Side-chain changes in a nanobody against a HicA family toxin

The surface covered by this nanobody took in one side of a helix, a neighbouring stretch of strand and several loops, and it mixed charged side chains with nonpolar ones and exposed backbone. It belonged to a type II toxin-antitoxin system HicA family toxin from an unclassified Coleofasciculus. All structures and binding outcomes here came from computer prediction, and none was measured in the laboratory.

Target sequence: MKVREVIKLIEEDGWYLARTRGSHRQFKHPTKSGLVTIAGKPSDDASTWHLKQHNDASSTQGTQGRRRRRVMRYAIVIEKLESNYSAYVPDLPGCVATGATLEEMEQQIKEAIAFHWDGLREEGLPIPEPTTLCEYVETC

Starting nanobody: DVQLQESGGGLVQAGGSLRLSCAASGSIDSLPYIGWWRQAPGKEREFVARILNGEDIFLADSVKGRFTISIDSAENTLALQMNRLKPEDTAVYYCFAVLDDGYWGQGTQVTVSS

Structure prediction before any mutation:
Amino acid sequence: MKVREVIKLIEEDGWYLARTRGSHRQFKHPTKSGLVTIAGKPSDDASTWHLKQHNDASSTQGTQGRRRRRVMRYAIVIEKLESNYSAYVPDLPGCVATGATLEEMEQQIKEAIAFHWDGLREEGLPIPEPTTLCEYVETC
Amino acid sequence: DVQLQESGGGLVQAGGSLRLSCAASGSIDSLPYIGWWRQAPGKEREFVARILNGEDIFLADSVKGRFTISIDSAENTLALQMNRLKPEDTAVYYCFAVLDDGYWGQGTQVTVSS
Repeated sequence: MKVREVIKLIEEDGWYLARTRGSHRQFKHPTKSGLVTIAGKPSDDASTWHLKQHNDASSTQGTQGRRRRRVMRYAIVIEKLESNYSAYVPDLPGCVATGATLEEMEQQIKEAIAFHWDGLREEGLPIPEPTTLCEYVETC
Repeated sequence: DVQLQESGGGLVQAGGSLRLSCAASGSIDSLPYIGWWRQAPGKEREFVARILNGEDIFLADSVKGRFTISIDSAENTLALQMNRLKPEDTAVYYCFAVLDDGYWGQGTQVTVSS
């Protein structure tokens, strides 16, 4: 599904574009809690399944007990799609980005996280703790 | 900061046409997002049509083939041409634009009588 089609899908569900920062778009809903942040070219491919998670009010757990700095570290999941990469943030429902290369993808999702975090603060919404861990396991 | 002023609403019989206009305070051609939303009595505000990055037009399925959205660069206005109007098109129509932030117009009433 193209980024432009994802935007269409959430617009039909009542989400309206509230702010932009470069290629980053932040949407609000008049009656639903949370934010949707979408970064990338309208022609890029993106998966929509992680956008459904932004309605959850559940808490998550992670490695926060070892943090002594103000820096927040969120796990990201990167998918290689047909024409580009797409990424989402398990602990920040509704935060997604696309990029043509892994380097671009990492920069895009980093900026999307910062923009999403700023939006949550401005709306007075709770900022989820980064509690998700990702691991690789070998198979035989 | 973007200021939006709508005009062209009114009462029209079913099957008729109306043209809505939205004047913007800044250059409309430079806006990343501008469009129209509507709100019928007792319903949530719903998407009608928008222009993304000055060229990507999208209309809601309920208005496709009947409504046309366009920018008049010379007048610095956004237009919504509404044809084949139905009673279910009755709503307050809002101009909406996004630059660094989102800006709404005051709304203009469109009433379609059967």

Residues were numbered sequentially along each chain, without an antibody numbering scheme. Each mutant was made from the best design so far, called the template, and compared with it.

Mutant 1. The change p.Val98Glu replaced a CDR3 valine that rested against Leu17 and Arg19 of the target strand. Predicted binding was sharply reduced, and the template was kept. The mutant could not be placed reliably on the target. Although an arginine lay nearby, putting a carboxylate against leucine probably cost more than any charge pairing could repay.

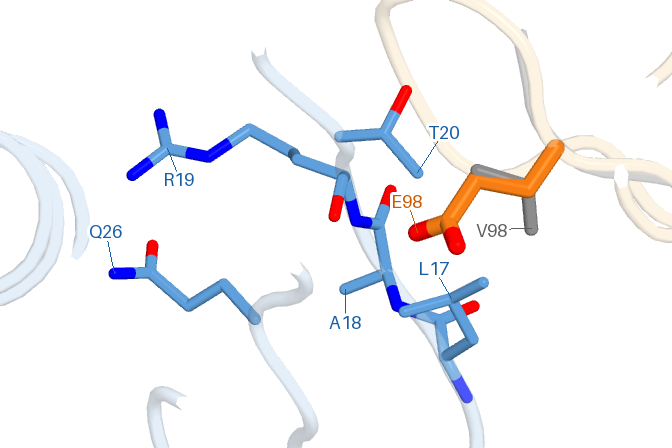
The change p.Val98Glu near target Leu17, Ala18, Arg19 and Thr20, with the old side chain in gray, the new one in orange and target residues in blue. The close-ups each come from a single predicted structure, whose polar contacts are dashed; the text counts only contacts that most of the models share.

Mutant 2. In CDR2, p.Arg50Tyr exchanged an arginine that formed a salt bridge with Glu11 of the target helix. This mutant came out far behind in the prediction and was dropped. No dependable binding mode emerged, which suggested that the arginine's pairing with Glu11 helped to anchor the nanobody.

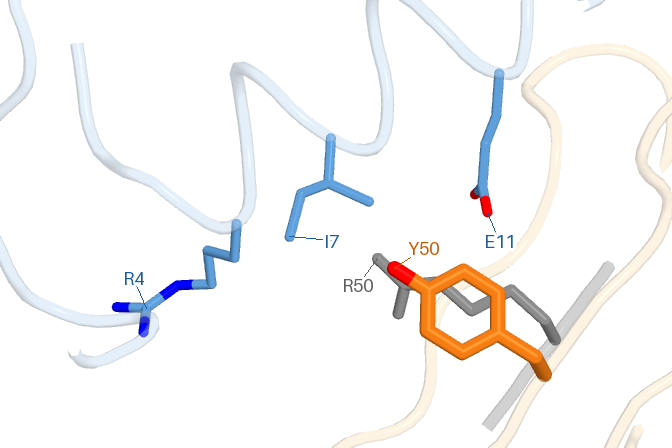
The change p.Arg50Tyr beside target Arg4, Ile7 and Glu11.

Mutant 3. The double change p.Pro32Arg/p.Asp100Ser altered a CDR1 proline that grazed target Thr20 and a CDR3 aspartate that only brushed target Arg19 and Thr20. The pair underperformed in silico, and neither change was kept. The nanobody docked differently, with Arg32 lying against target Ala18 and hydrogen bonding to its backbone, while Ser100 had no lasting contact. The long arginine may have favored the new arrangement, but the two effects could not be separated.

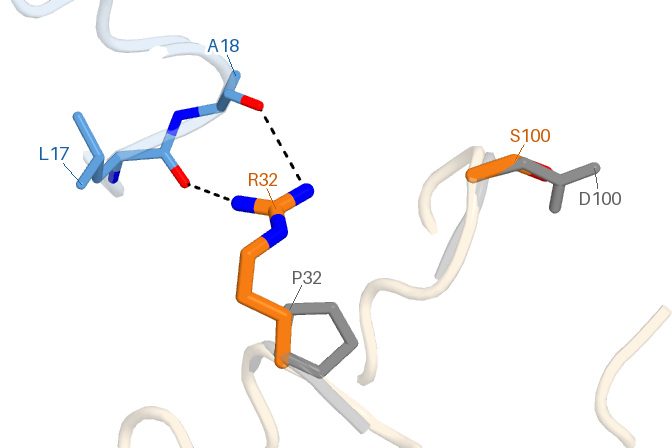
The changes p.Pro32Arg/p.Asp100Ser, with target Leu17 and Ala18.

Mutant 4. With p.Asp100Asn, the aspartate at the fringe of target Arg19 and Thr20 became its neutral amide. Predicted binding was improved, and this mutant became the template. Asn100 made a backbone-to-backbone hydrogen bond with Thr20. Since that bond used no side-chain atoms, the benefit was probably indirect, with loss of the charge letting the loop settle against the strand.

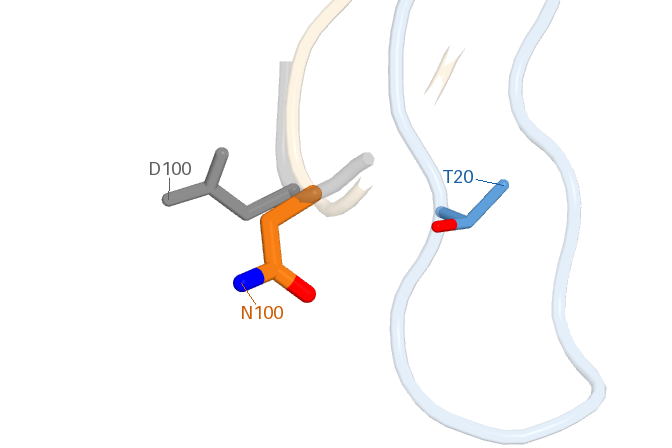
The change p.Asp100Asn next to target Thr20.

Mutant 5. The change p.Tyr33Trp enlarged a CDR1 ring that hydrogen bonded to target Glu11 and lay against both Glu11 and Leu17. It was expected to reduce affinity greatly and was discarded. Trp33 retained the hydrogen bond and the Leu17 contact, so the contacts did little to explain so large a loss. The bulkier indole may have fitted poorly between helix and strand.

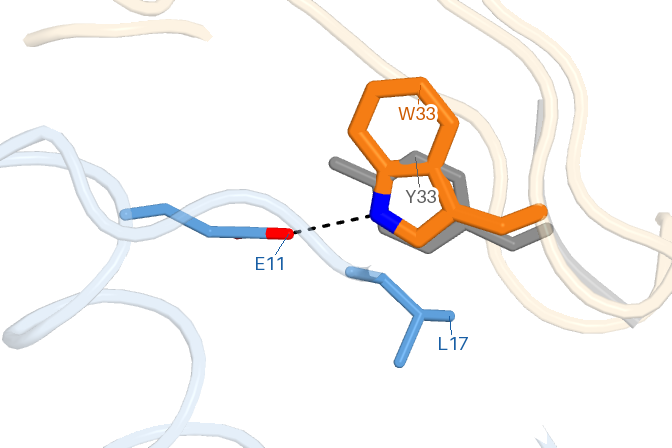
The change p.Tyr33Trp with target Glu11 and Leu17.

Mutant 6. In p.Pro32Asp, an aspartate replaced the CDR1 proline, which had no persistent target contact in this template. The mutant came out ahead in the prediction and took over as template. Asp32 sat against target Thr20 and hydrogen bonded to it, and the binder's Asn100 gained a further backbone hydrogen bond to the same threonine. A short hydrogen-bond acceptor apparently suited this spot, allowing two loops to hold one target residue.

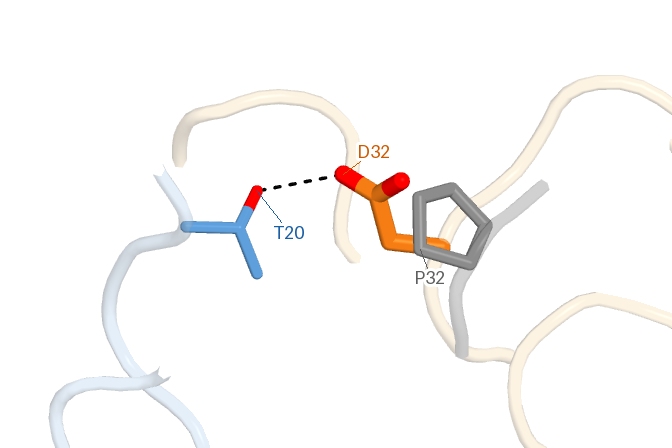
The change p.Pro32Asp beside target Thr20.

Mutant 7. The change p.Tyr33His put a smaller ring in place of the tyrosine that bonded to target Glu11 and touched Leu17. Predicted binding was reduced, so Tyr33 stayed. His33 still met Leu17 but made no hydrogen bond to Glu11, probably because it lacked the reach of the tyrosine hydroxyl.

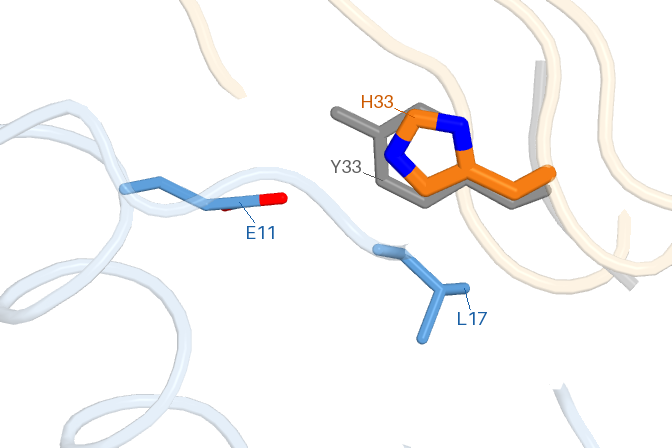
The change p.Tyr33His with target Glu11 and Leu17.

Mutant 8. At the base of CDR3, p.Phe96Gly removed a ring that lay against target Tyr16 and Leu17. The mutant underperformed badly in silico and was set aside. Gly96 had no stable contact, and the nanobody adopted another orientation. Deleting the side chain likely left a gap against the strand and may also have loosened the loop.

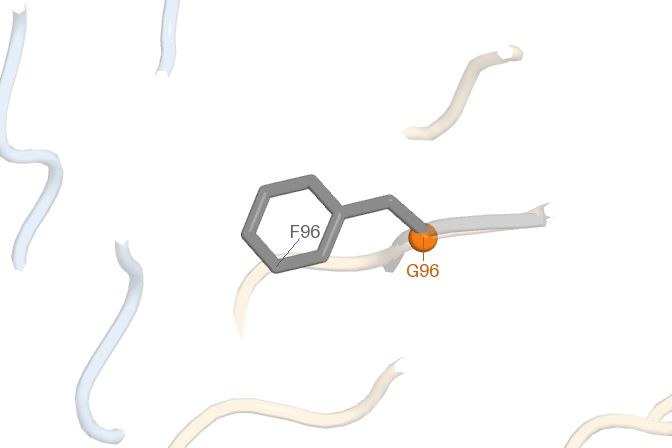
The change p.Phe96Gly, with no target residues drawn.

Mutant 9. The change p.Arg50Lys kept a positive charge at the position that formed the salt bridge with target Glu11. Predicted binding fell steeply, and the arginine was retained. As with tyrosine, no trustworthy placement was found. Charge alone therefore seemed insufficient, and the longer reach and flat, multi-donor guanidinium group of arginine probably mattered too.

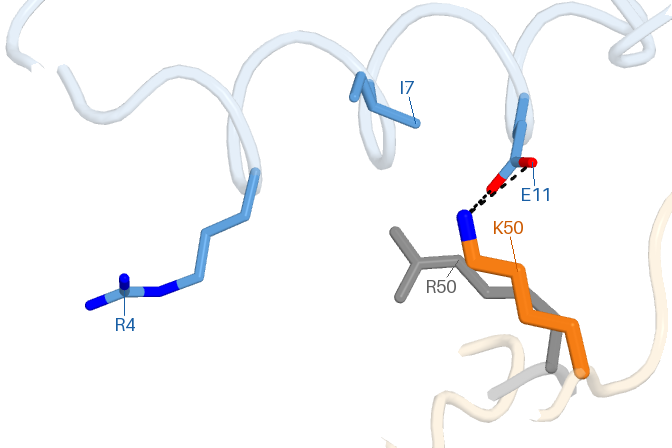
The change p.Arg50Lys beside target Arg4, Ile7 and Glu11.

Mutant 10. The changes p.Asp56Tyr/p.Phe96His replaced a CDR2 aspartate that formed a salt bridge with target Arg4 and the phenylalanine lying on target Tyr16 and Leu17. Together they were expected to enhance affinity, and both entered the template. Tyr56 rested against Arg4 and Pro42, while His96 hydrogen bonded to the Leu17 backbone. The binder's Leu52 also picked up contact with target Pro42, and its Val98 with Arg19 and Thr20. Aromatic rings pack well on arginine and proline, and histidine offers a ring with a polar edge, so either change or both could have produced the gain.

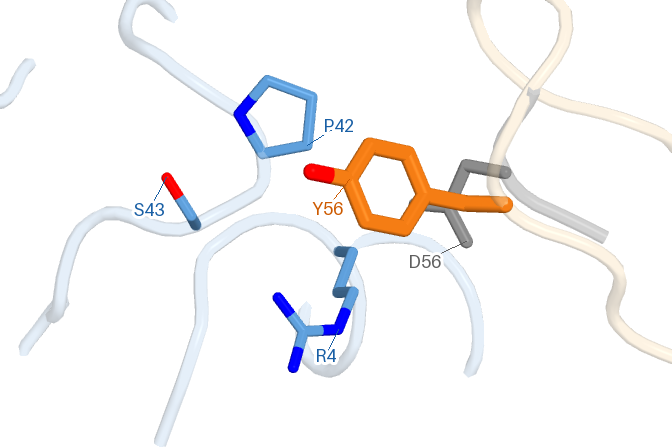
The change p.Asp56Tyr near target Arg4, Pro42 and Ser43.

Mutant 11. With p.Leu52Lys, a charged side chain replaced the CDR2 leucine that touched target Pro42. This design finished far behind the template in the prediction and was not kept. Lys52 found no steady partner, and the nanobody shifted. Binder Tyr33 lost its hydrogen bond to target Glu11, Tyr56 its contact with Pro42, and Asp61 a backbone hydrogen bond to Glu12. A nonpolar contact with the proline apparently helped to hold the wider interface in position.

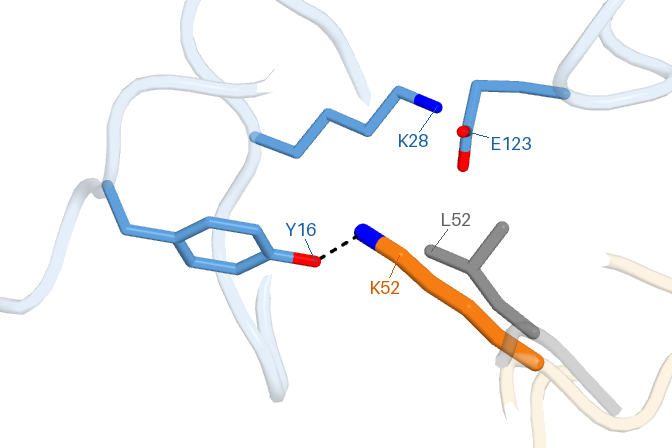
The change p.Leu52Lys, with target Tyr16, Lys28 and Glu123.

Mutant 12. The change p.Tyr56Trp enlarged the ring resting on target Arg4 and Pro42. Predicted binding was essentially unchanged, and Tyr56 remained. Trp56 touched the same two residues, suggesting that either aromatic face served and that extra area added little.

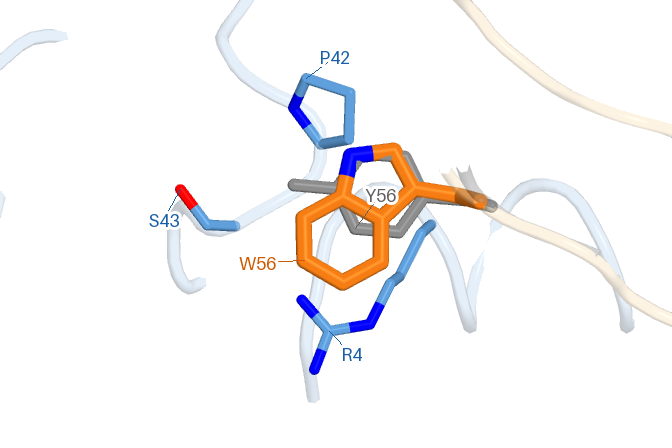
The change p.Tyr56Trp near target Arg4, Pro42 and Ser43.

Mutant 13. In CDR2, p.Asn53Asp gave a negative charge to a residue in only glancing contact with target Arg25 and Pro42. The mutant performed about as well as the template in silico and was not adopted. Asp53 did form a salt bridge with Arg25. At the rim of an interface, such a pair may barely repay the cost of displacing water from both charges.

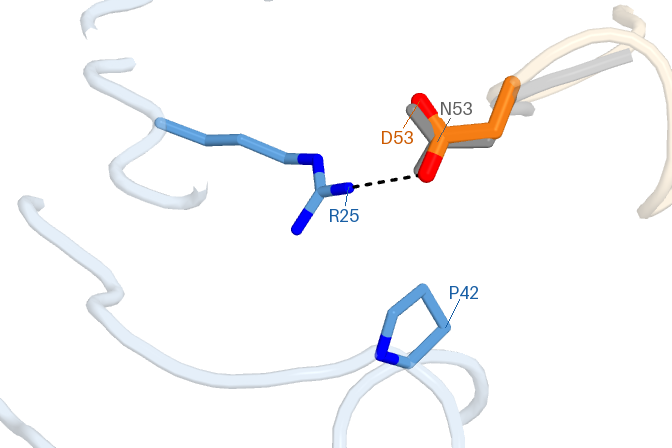
The change p.Asn53Asp with target Arg25 and Pro42.

Mutant 14. The change p.Tyr33Lys placed a flexible cation where tyrosine bonded to target Glu11 and leaned on Leu17. Predicted affinity dropped heavily, and the template stood. The model gave no convincing complex. Lysine might have paired with the glutamate, but it presumably could not replace a rigid ring that met both neighbours at once.

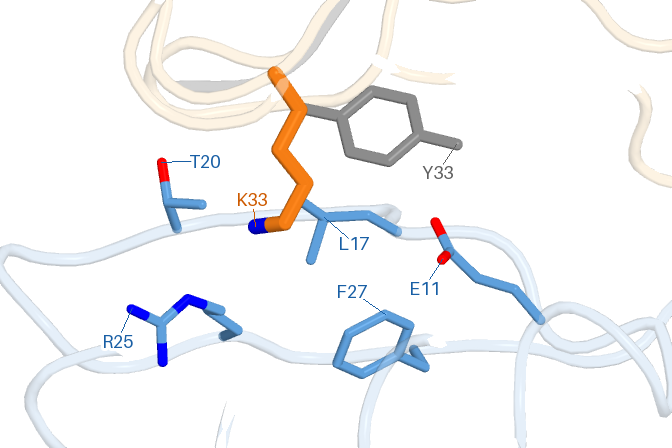
The change p.Tyr33Lys near target Glu11, Leu17, Thr20 and Arg25.

Mutant 15. The changes p.Tyr33Glu/p.Arg50Tyr replaced both hydrogen-bonding partners of target Glu11: the tyrosine that also touched Leu17, and the salt-bridging arginine. The combination came out behind in the prediction and was rejected. Glu33 kept the Leu17 contact but brought its negative charge close to Glu11. Tyr50 lay against Glu11 and hydrogen bonded to it and to the target's Lys8 backbone. Binder Leu52 gained contact with target Ile7, but Trp37 lost Gly14 and Trp15, and Asp61 lost its bond to Glu12. Trading attraction for repulsion at Glu11 plausibly outweighed the new contacts, though neither change could be blamed alone.

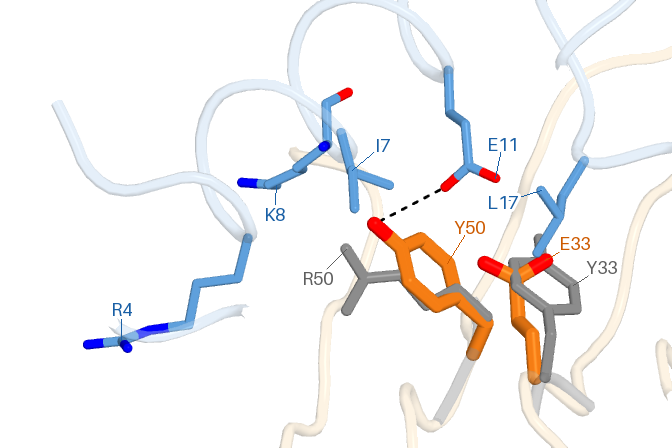
The changes p.Tyr33Glu/p.Arg50Tyr with target Lys8, Glu11 and Leu17.

Mutant 16. The change p.Asn100Ser shortened the CDR3 residue that made two hydrogen bonds involving backbone to target Thr20. Predicted binding stayed about level, so Asn100 was kept. Ser100 preserved both bonds, consistent with a position that worked through its main chain. This also cast suspicion on Arg32 in mutant 3, although the template there had been different.

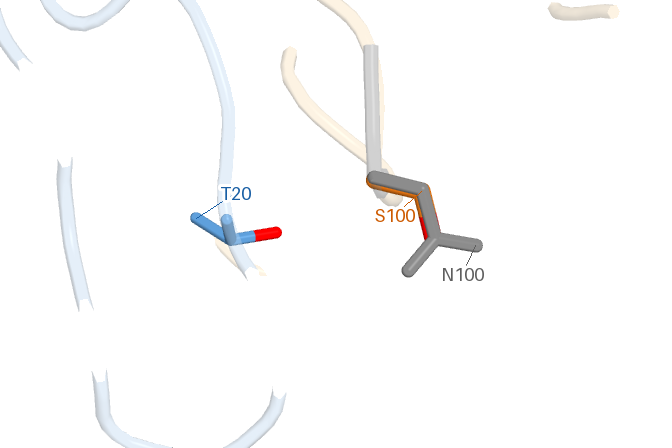
The change p.Asn100Ser next to target Thr20.

The best design overall was mutant 10, carrying p.Pro32Asp/p.Asp56Tyr/p.Phe96His/p.Asp100Asn relative to the start. It far outperformed the starting nanobody in silico, and its interface was modelled with confidence.

Final nanobody: DVQLQESGGGLVQAGGSLRLSCAASGSIDSLDYIGWWRQAPGKEREFVARILNGEYIFLADSVKGRFTISIDSAENTLALQMNRLKPEDTAVYYCHAVLNDGYWGQGTQVTVSS

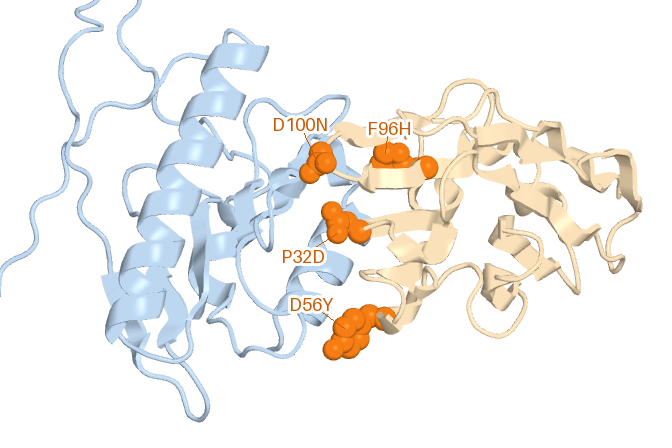
The whole final complex, with the target in pale blue, the binder in pale orange and the side chains that differ from the start as orange spheres.

At the target helix, the predictions favored Arg50 and Tyr33 as partners for Glu11, and every replacement tried for either did worse. Along the target strand they favored a nonpolar Val98 against Leu17 and Arg19, a ring at binder position 96, and hydrogen bonds to Thr20 from Asp32 and from the backbone of a small neutral residue, Asn or Ser, at position 100. Around target Pro42 and Arg4 they favored Leu52 and an aromatic residue at position 56, although Tyr56 was adopted only together with His96. The binder's framework residues Trp37, Glu44, Phe47 and Trp104, along with Phe58 and Gly102, also contacted the target but were never varied.

The predictions argued against charges at the nonpolar contacts made by binder positions 52 and 98, against emptying position 96, and probably against an acid facing target Glu11. They gave no reward for a larger ring at position 56 or for an extra salt bridge to target Arg25.